# Fitting a nanobody to an alanine-rich helical surface

Alanine offers a binding partner only a methyl group and the backbone beside it. The site considered here, on an XRE family transcriptional regulator from Pseudomonadota, was largely helical and rich in alanine, with polar and charged residues mixed in. A nanobody (VHH) had to accommodate both kinds of chemistry.

Target sequence: MQRTSAKTDDDQNLAAIGTAIRARRKHLELSQEGLSLRSGIDRSHMGRIERGERNLTMLNLIRISSALDCKPSELMAAAGL

Starting nanobody: QVQLVESGGGLVQAGGSLRLSCAASGIDSTILFMAWYRQDPGKQRALVARIFINGNIKYDDSVKGRFTISRDNAKNTVHLQMNSLKPEDTAVYYCNALTVKGFAQYWGQGTQVTVSS

Computed backbone of the complex, before any changes:
């Protein structure tokens, strides 16, 4: 997984996905650490994902969606995709 | 109950401007994005502009440089400043919002924009 600059359309998509993850996590009253534990994704990686600084894998998206009690498709829609 | 109410549509000469506004009421969770869509007769609704809670914006290429979307998160309102209007901008414009609870999307009833040549 690679870090991308915030200046591209890809960076805007990653930022939107990260924003949707963070908002849903807060709605569920989960800490970032709690989401990391539920998803099995390392906390430092989770922080970067939520900030749009990490190009997450489809498998990570599935894990995160499951941890957030939603479908991957719902999370993608919440990111405008 | 959630309602999205659009205003600001109407008839305007080509080259003119309009400002669309949309107020969301009855919202019980965070609005992740607000957006404007348009619908031409016989076609699906198409994105014009979307603004996320973090300030990120996406525009359809045909309106870049002419339209500006803005939102007031505290008032759950979104605006679309439409400048340099062309006859092809004629359509019904719909306000759209997505909330984090249940990933629900809400739609306004639409406001007609008509640009005469």
């Amino acid at each position: 997984m690679q870090r991308t600059s915030a200046k591209t359309d890809d960076d805007q998509n990653l930022a939107a996905i990260g924003t949707a993850i963070r908002a849903r996590r807060k709605h569920l009253e989960l800490s970032q650490e709690g989401l990391s534990l539920r998803s099995g994704i390392d906390r430092s990686h989770m922080g970067r994902i939520e900030r749009g600084e990490r190009n997450l894998t489809m498998l990570n998206l599935i894990r995160i969606s499951s941890a957030l009690d939603c479908k991957p498709s719902e999370l993608m829609a919440a990111a405008g995709l | 109950q959630v309602q999205l109410v659009e205003s600001g549509g109407g008839l305007v000469q080509a080259g003119g401007s309009l400002r669309l506004s949309c107020a969301a009421s009855g919202i019980d969770s965070t609005i992740l994005f607000m957006a404007w869509y348009r619908q031409d007769p016989g076609k699906q609704r198409a994105l014009v502009a979307r603004i996320f809670i973090n300030g990120n914006i996406k525009y359809d290429d045909s309106v870049k440089g002419r339209f500006t979307i803005s939102r007031d998160n505290a008032k759950n309102t979104v605006h679309l400043q439409m400048n340099s209007l062309k006859p092809e901008d004629t359509a019904v414009y719909y306000c759209n919002a997505l909330t984090v609870k249940g990933f629900a999307q809400y739609w306004g009833q639409g406001t007609q924009v008509t640009v005469s040549s």

All structures and outcomes here were computed, not measured. Residues are numbered sequentially along each chain, not by an antibody scheme.

At the start, binder L32 in CDR1 lay against target A20, A23 and A78, and binder F33 against A78. In CDR2, R50 hydrogen-bonded to the backbone of target G80, F52 covered target A16 and A79, and N54 hydrogen-bonded to target T19. CDR3 contributed L98, V100, K101 and F103.

## The CDR2 and CDR3 contacts

The first trial, F52L, ranked worse than the starting design. The phenylalanine had covered target A16 and A79, and the leucine variant could not be placed reliably. Leucine is also hydrophobic, so the ring's breadth probably mattered over such small residues.

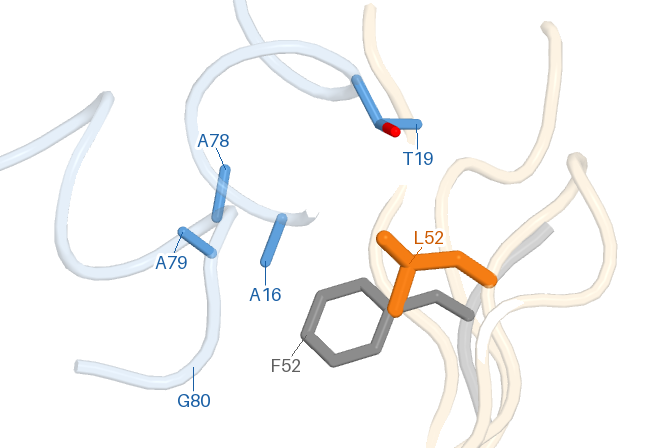
Binder change F52L near target A16, T19 and A79, with the old side chain in gray, the new one in orange and target residues in blue. Dashes in these pictures mark polar contacts in a single prediction; a bond that most other predictions lack is treated as absent in the text.

The predicted effect of F103E was strongly negative. The ring had nestled among target R24, C70, E74, L75 and A78, and no dependable binding geometry emerged without it. Glutamate might pair with arginine, but here it presumably lost nonpolar contact and brought a like charge near E74.

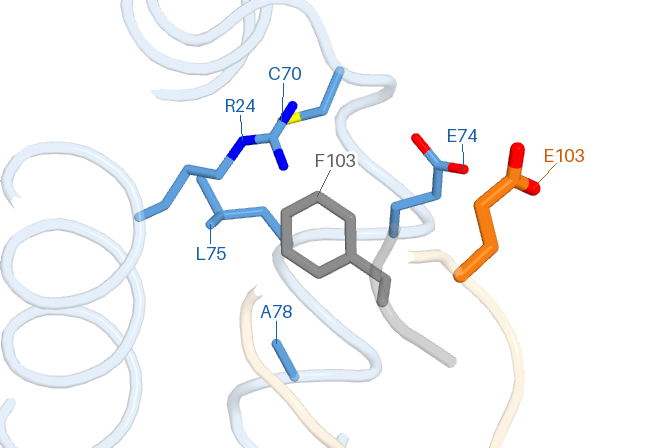
F103E laid onto the earlier design's pose, with target R24, C70, E74, L75 and A78.

N54L scored about level with the starting design, which remained the running best. Leucine gave up the hydrogen bond to target T19 but still leaned on that residue, and binder F52 now reached it too. Threonine carries both a hydroxyl and a methyl group, so nonpolar contact may have offset the lost bond.

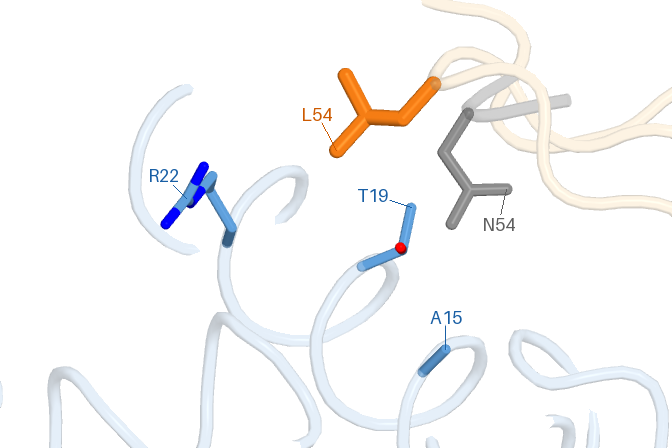
N54L beside target A15, T19 and R22.

Together, T99V and K101N were computed to be favorable, and both were carried forward. Binder position 99 had no lasting target contact before or after, while asparagine at 101 rested on target H27 as lysine had. These contacts did not explain the gain, and neither change could be credited alone.

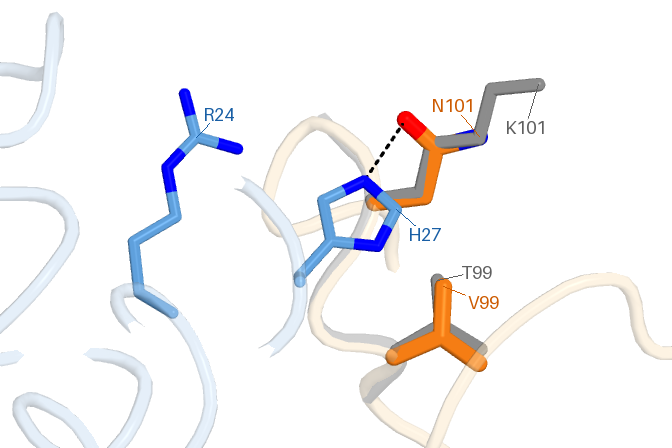
T99V and K101N, with target R24 and H27.

## Around target T19 and A78

F33W with F52D scored far below the new running best. Tryptophan traded packing against target A78 for a hydrogen bond to its backbone. Aspartate bonded to target T19 but abandoned A16, A79 and G80, which binder F52 had covered in the running best. The new bonds apparently could not repay the lost packing.

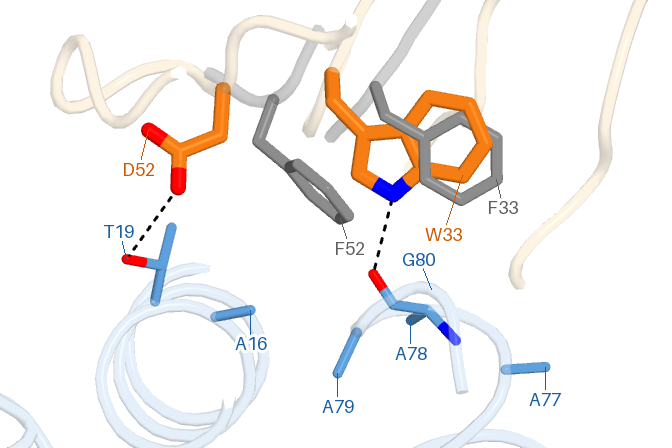
F33W and F52D, with target A16, T19 and A77 to G80.

The variant carrying N54D and L98H was expected to be a much weaker binder. In the running best, N54 only grazed target A15 and T19, while L98 sat against target A78. The variant's placement was uncertain. Either a new charge or a polar ring beside an alanine methyl could have been responsible.

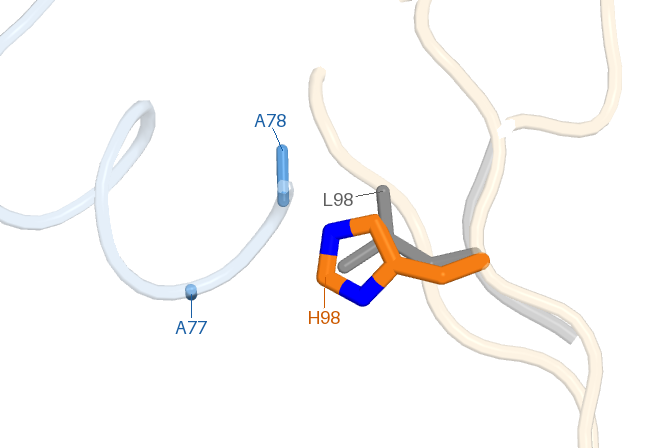
L98H beside target A77 and A78.

Pairing N54D with the reversion N101K ranked far worse than the running best. Aspartate hydrogen-bonded to target T19, lysine stayed against target H27, and binder L32 and R50 regained earlier interactions. Nothing in these contacts accounted for the drop. The cost of stripping water from aspartate was one possibility, though that change was not isolated.

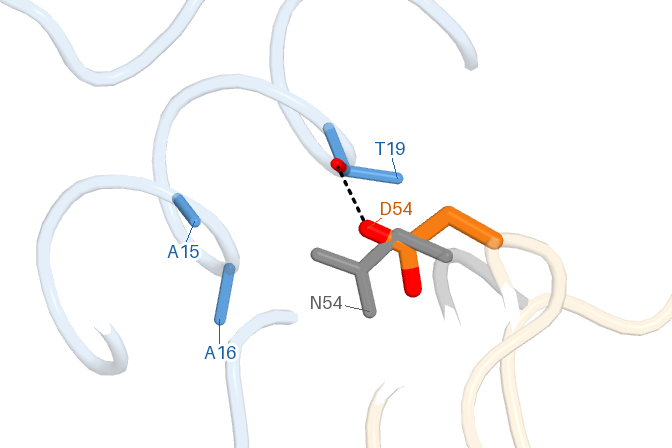
N54D near target A15, A16 and T19.

For F33Y combined with N54D, the predicted effect was strongly negative. The changes added a hydroxyl to the ring at target A78 and a charge near target A15 and T19, and the complex could not be modelled with confidence. Aspartate at 54 had now appeared in three very poor pairs, which cast suspicion on it without proving it the cause.

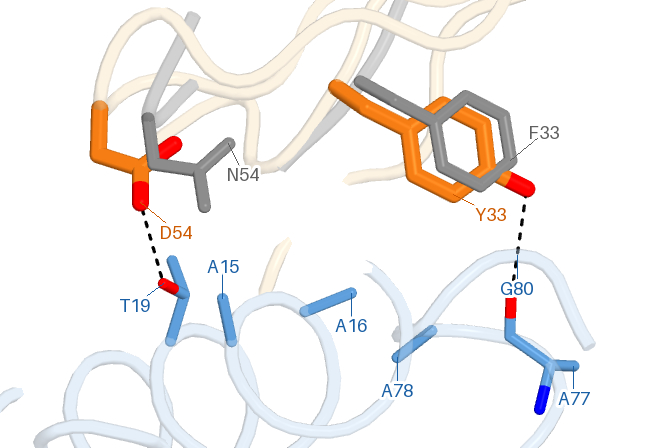
F33Y and N54D, with target A15, T19, A77 and A78.

## The patch around target R24

F52Y plus V100E was computed to be highly unfavorable. Binder V100 had fitted against target A23, R24 and H27, with its backbone hydrogen-bonded to R24. The variant had no trustworthy placement. Glutamate may have suited that close fit poorly despite the nearby arginine, or tyrosine's hydroxyl may have disturbed the ring's seat over target A16, A79 and G80.

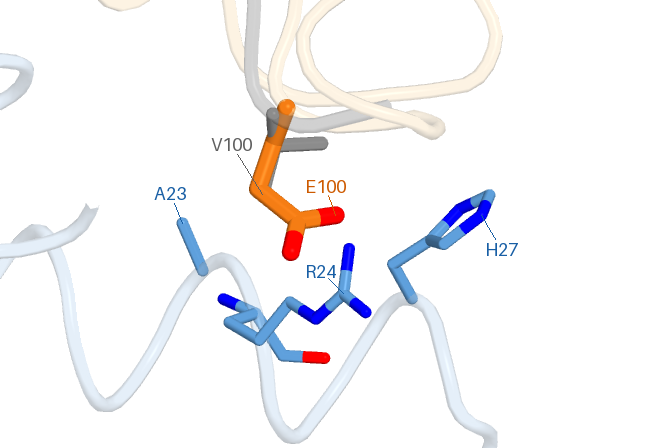
V100E beside target A23, R24 and H27.

F103T scored far below the running best. With the ring gone from between target R24, C70, E74, L75 and A78, the binding geometry was unresolved. Threonine is uncharged, so charge alone was unlikely to explain the earlier glutamate result. Both trials pointed to a need for a large nonpolar side chain.

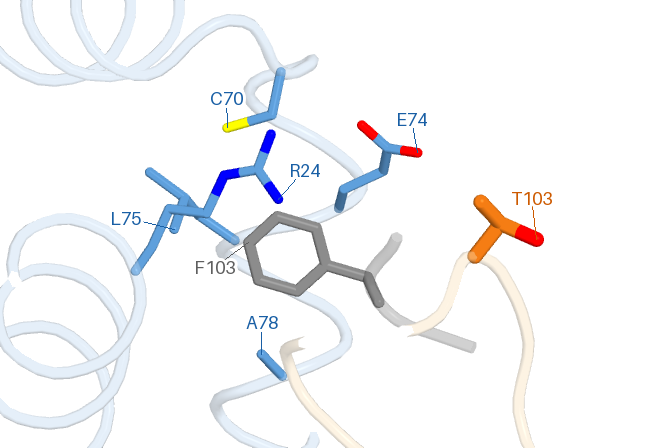
F103T superimposed on the earlier design's pose, with target R24, C70, E74, L75 and A78.

Making L32M and V100H together gave a design expected to bind much more weakly. Both original side chains had touched target A23, and no reliable arrangement was found for their replacements. Histidine is bulkier and more polar than valine and may have crowded target R24 and H27, although methionine could have contributed.

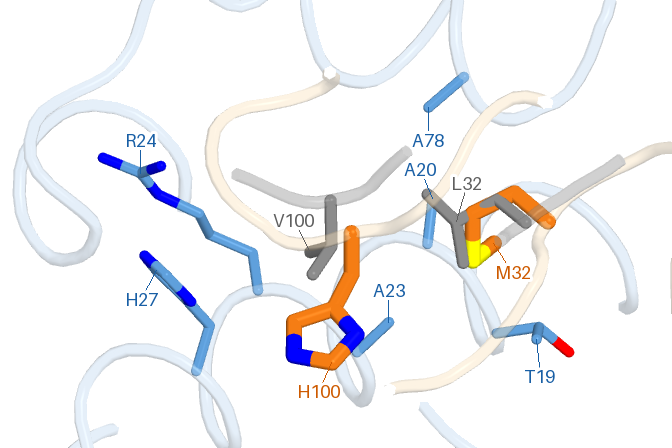
L32M and V100H, with target A20, A23, R24 and H27.

## The surface spanning target A16, T19 and A77 to G80

R50N with N54Y ranked far worse than the running best. Binder position 50 remained at the fringe of target G80, while tyrosine settled against target T19 and R22. Binder L32 and F52 gained contacts as well. The contacts left this loss unexplained, a reminder that touching more of the target need not improve a design.

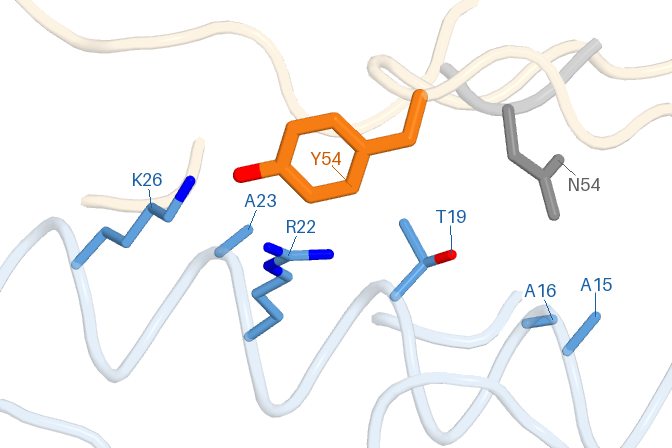
N54Y among target A15, T19, R22 and K26.

The predicted effect of F33H with N56S was negative. Histidine stayed against target A78 and added a hydrogen bond to the backbone of A77, while serine lost the faint contact that binder N56 had made with target Q12 and A15. Either the more polar ring or that lost edge contact may have outweighed the new bond.

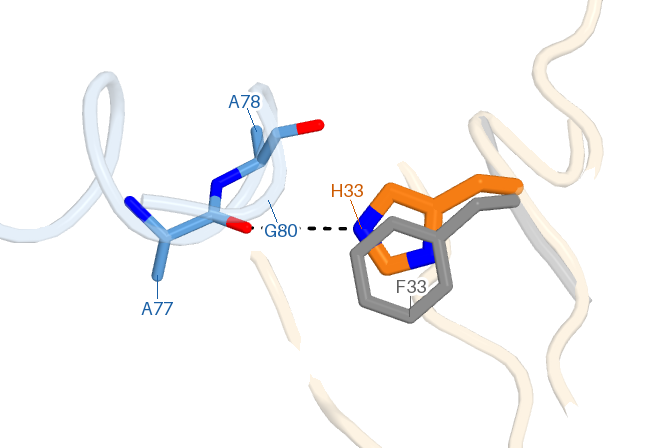
F33H near target A77, A78 and G80.

On its own, F52N was computed to be very unfavorable. Where the ring had spanned target A16, A79 and G80, asparagine merely brushed A16 and T19. Taken with the leucine trial, this suggested that both size and hydrophobicity counted here.

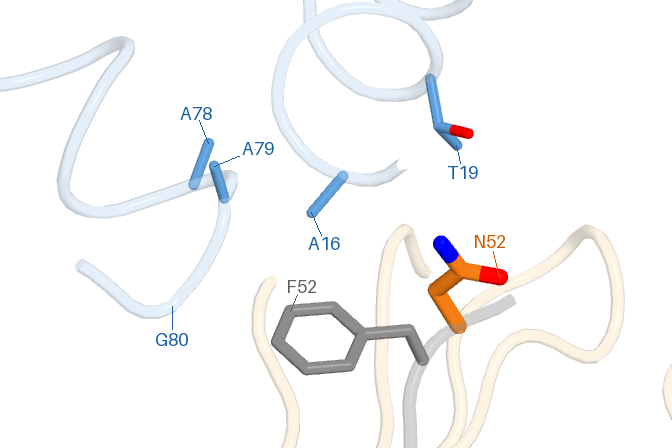
F52N, with target A16, T19, A79 and G80.

L98E scored far below the running best. Leucine had met target A78, and the glutamate variant could not be positioned with any certainty. An alanine methyl offers a carboxylate nothing in exchange for lost water, which probably explained the penalty.

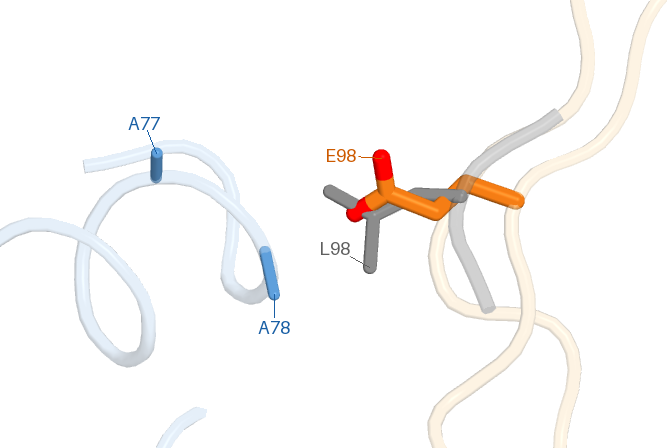
L98E beside target A77 and A78.

With I53M, the nanobody was expected to be a stronger binder, and it became the running best. Isoleucine had only skimmed target T19, whereas methionine lay against it. The longer, unbranched side chain plausibly closed a gap without adding charge.

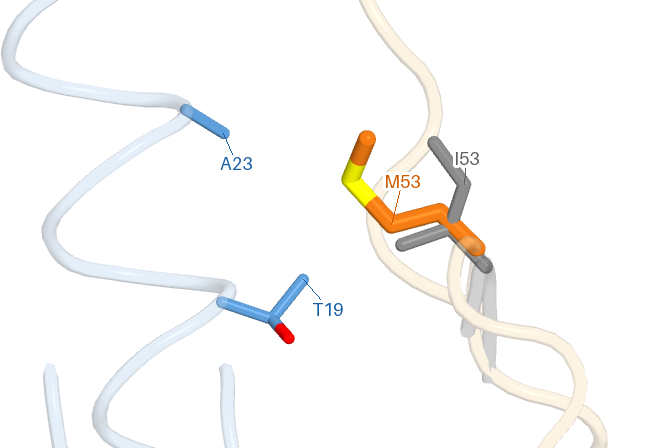
I53M near target T19 and A23.

F33Y alone ranked worse than this new running best. Tyrosine kept the contact with target A78, but binder R50 lost its contact with target G80. The extra hydroxyl may have been awkward to accommodate, shifting the neighboring fit.

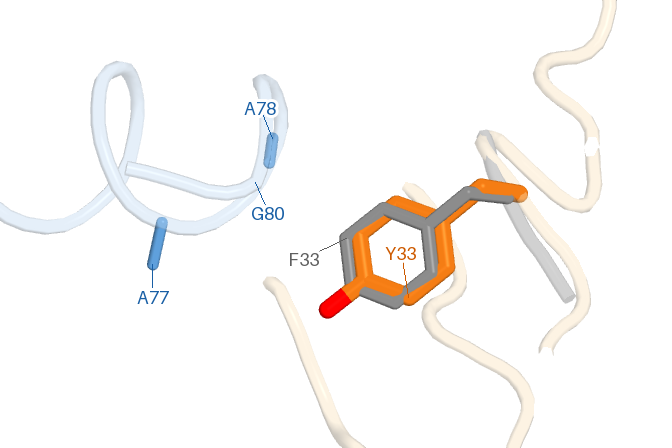
F33Y beside target A77, A78 and G80.

For F33S, the predicted effect was strongly negative. Serine made no steady contact in place of the ring at target A78. CDR2 picked up some new contacts, but R50 left target G80, F52 left target A16, and N54 lost the hydrogen bond to target T19 that it made in the running best. The ring therefore seemed to help seat the adjacent loop too.

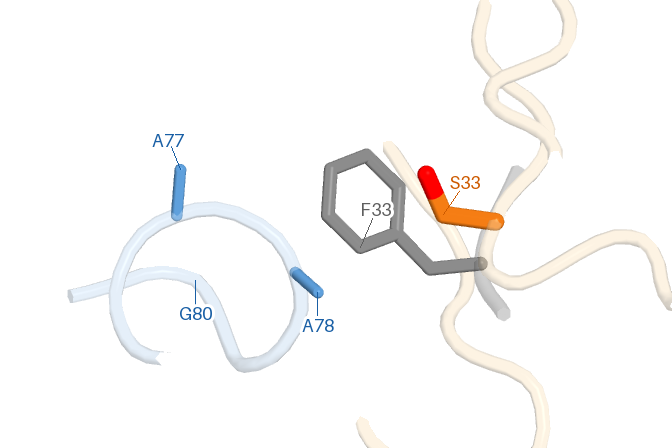
F33S, with target A77, A78 and G80.

## The whole interface

The best design overall carried I53M, T99V and K101N. It ranked far better than the start, and its interface was predicted with moderate confidence.

Final nanobody: QVQLVESGGGLVQAGGSLRLSCAASGIDSTILFMAWYRQDPGKQRALVARIFMNGNIKYDDSVKGRFTISRDNAKNTVHLQMNSLKPEDTAVYYCNALVVNGFAQYWGQGTQVTVSS

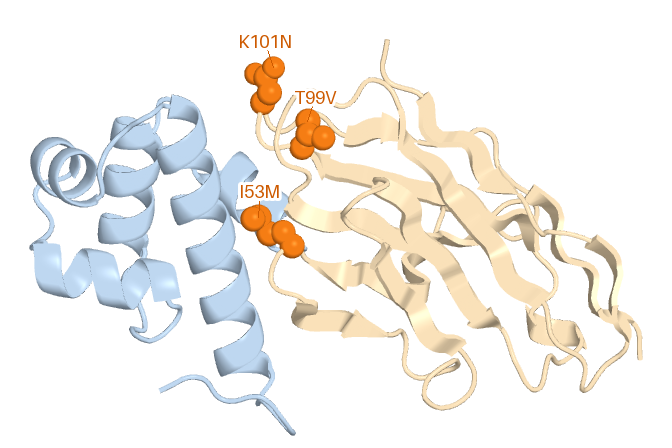
The final complex, with the target in pale blue, the binder in pale orange and the side chains changed by I53M, T99V and K101N as orange spheres.

The predictions favored a binder that covered this site with well-fitted nonpolar side chains. Phenylalanines were central: F33 on target A78, F52 across target A16, A79 and G80, and F103 among target R24, C70, E74, L75 and A78. Every replacement tried at these positions ranked lower, even the conservative F33Y and F52L. Binder L98 met target A77 and A78, and V100 met target A23, R24 and H27, although the case for valine rested on paired changes.

Around that core, the predictions favored methionine at 53 to reach target T19, accepted asparagine or leucine at 54, and preferred V99 and N101 as a pair. They argued against shrinking the phenylalanines, against trading their packing for hydrogen bonds, and against acidic side chains at the interface: every design with one at binder position 52, 54, 98, 100 or 103 ranked far worse, though several carried a second change.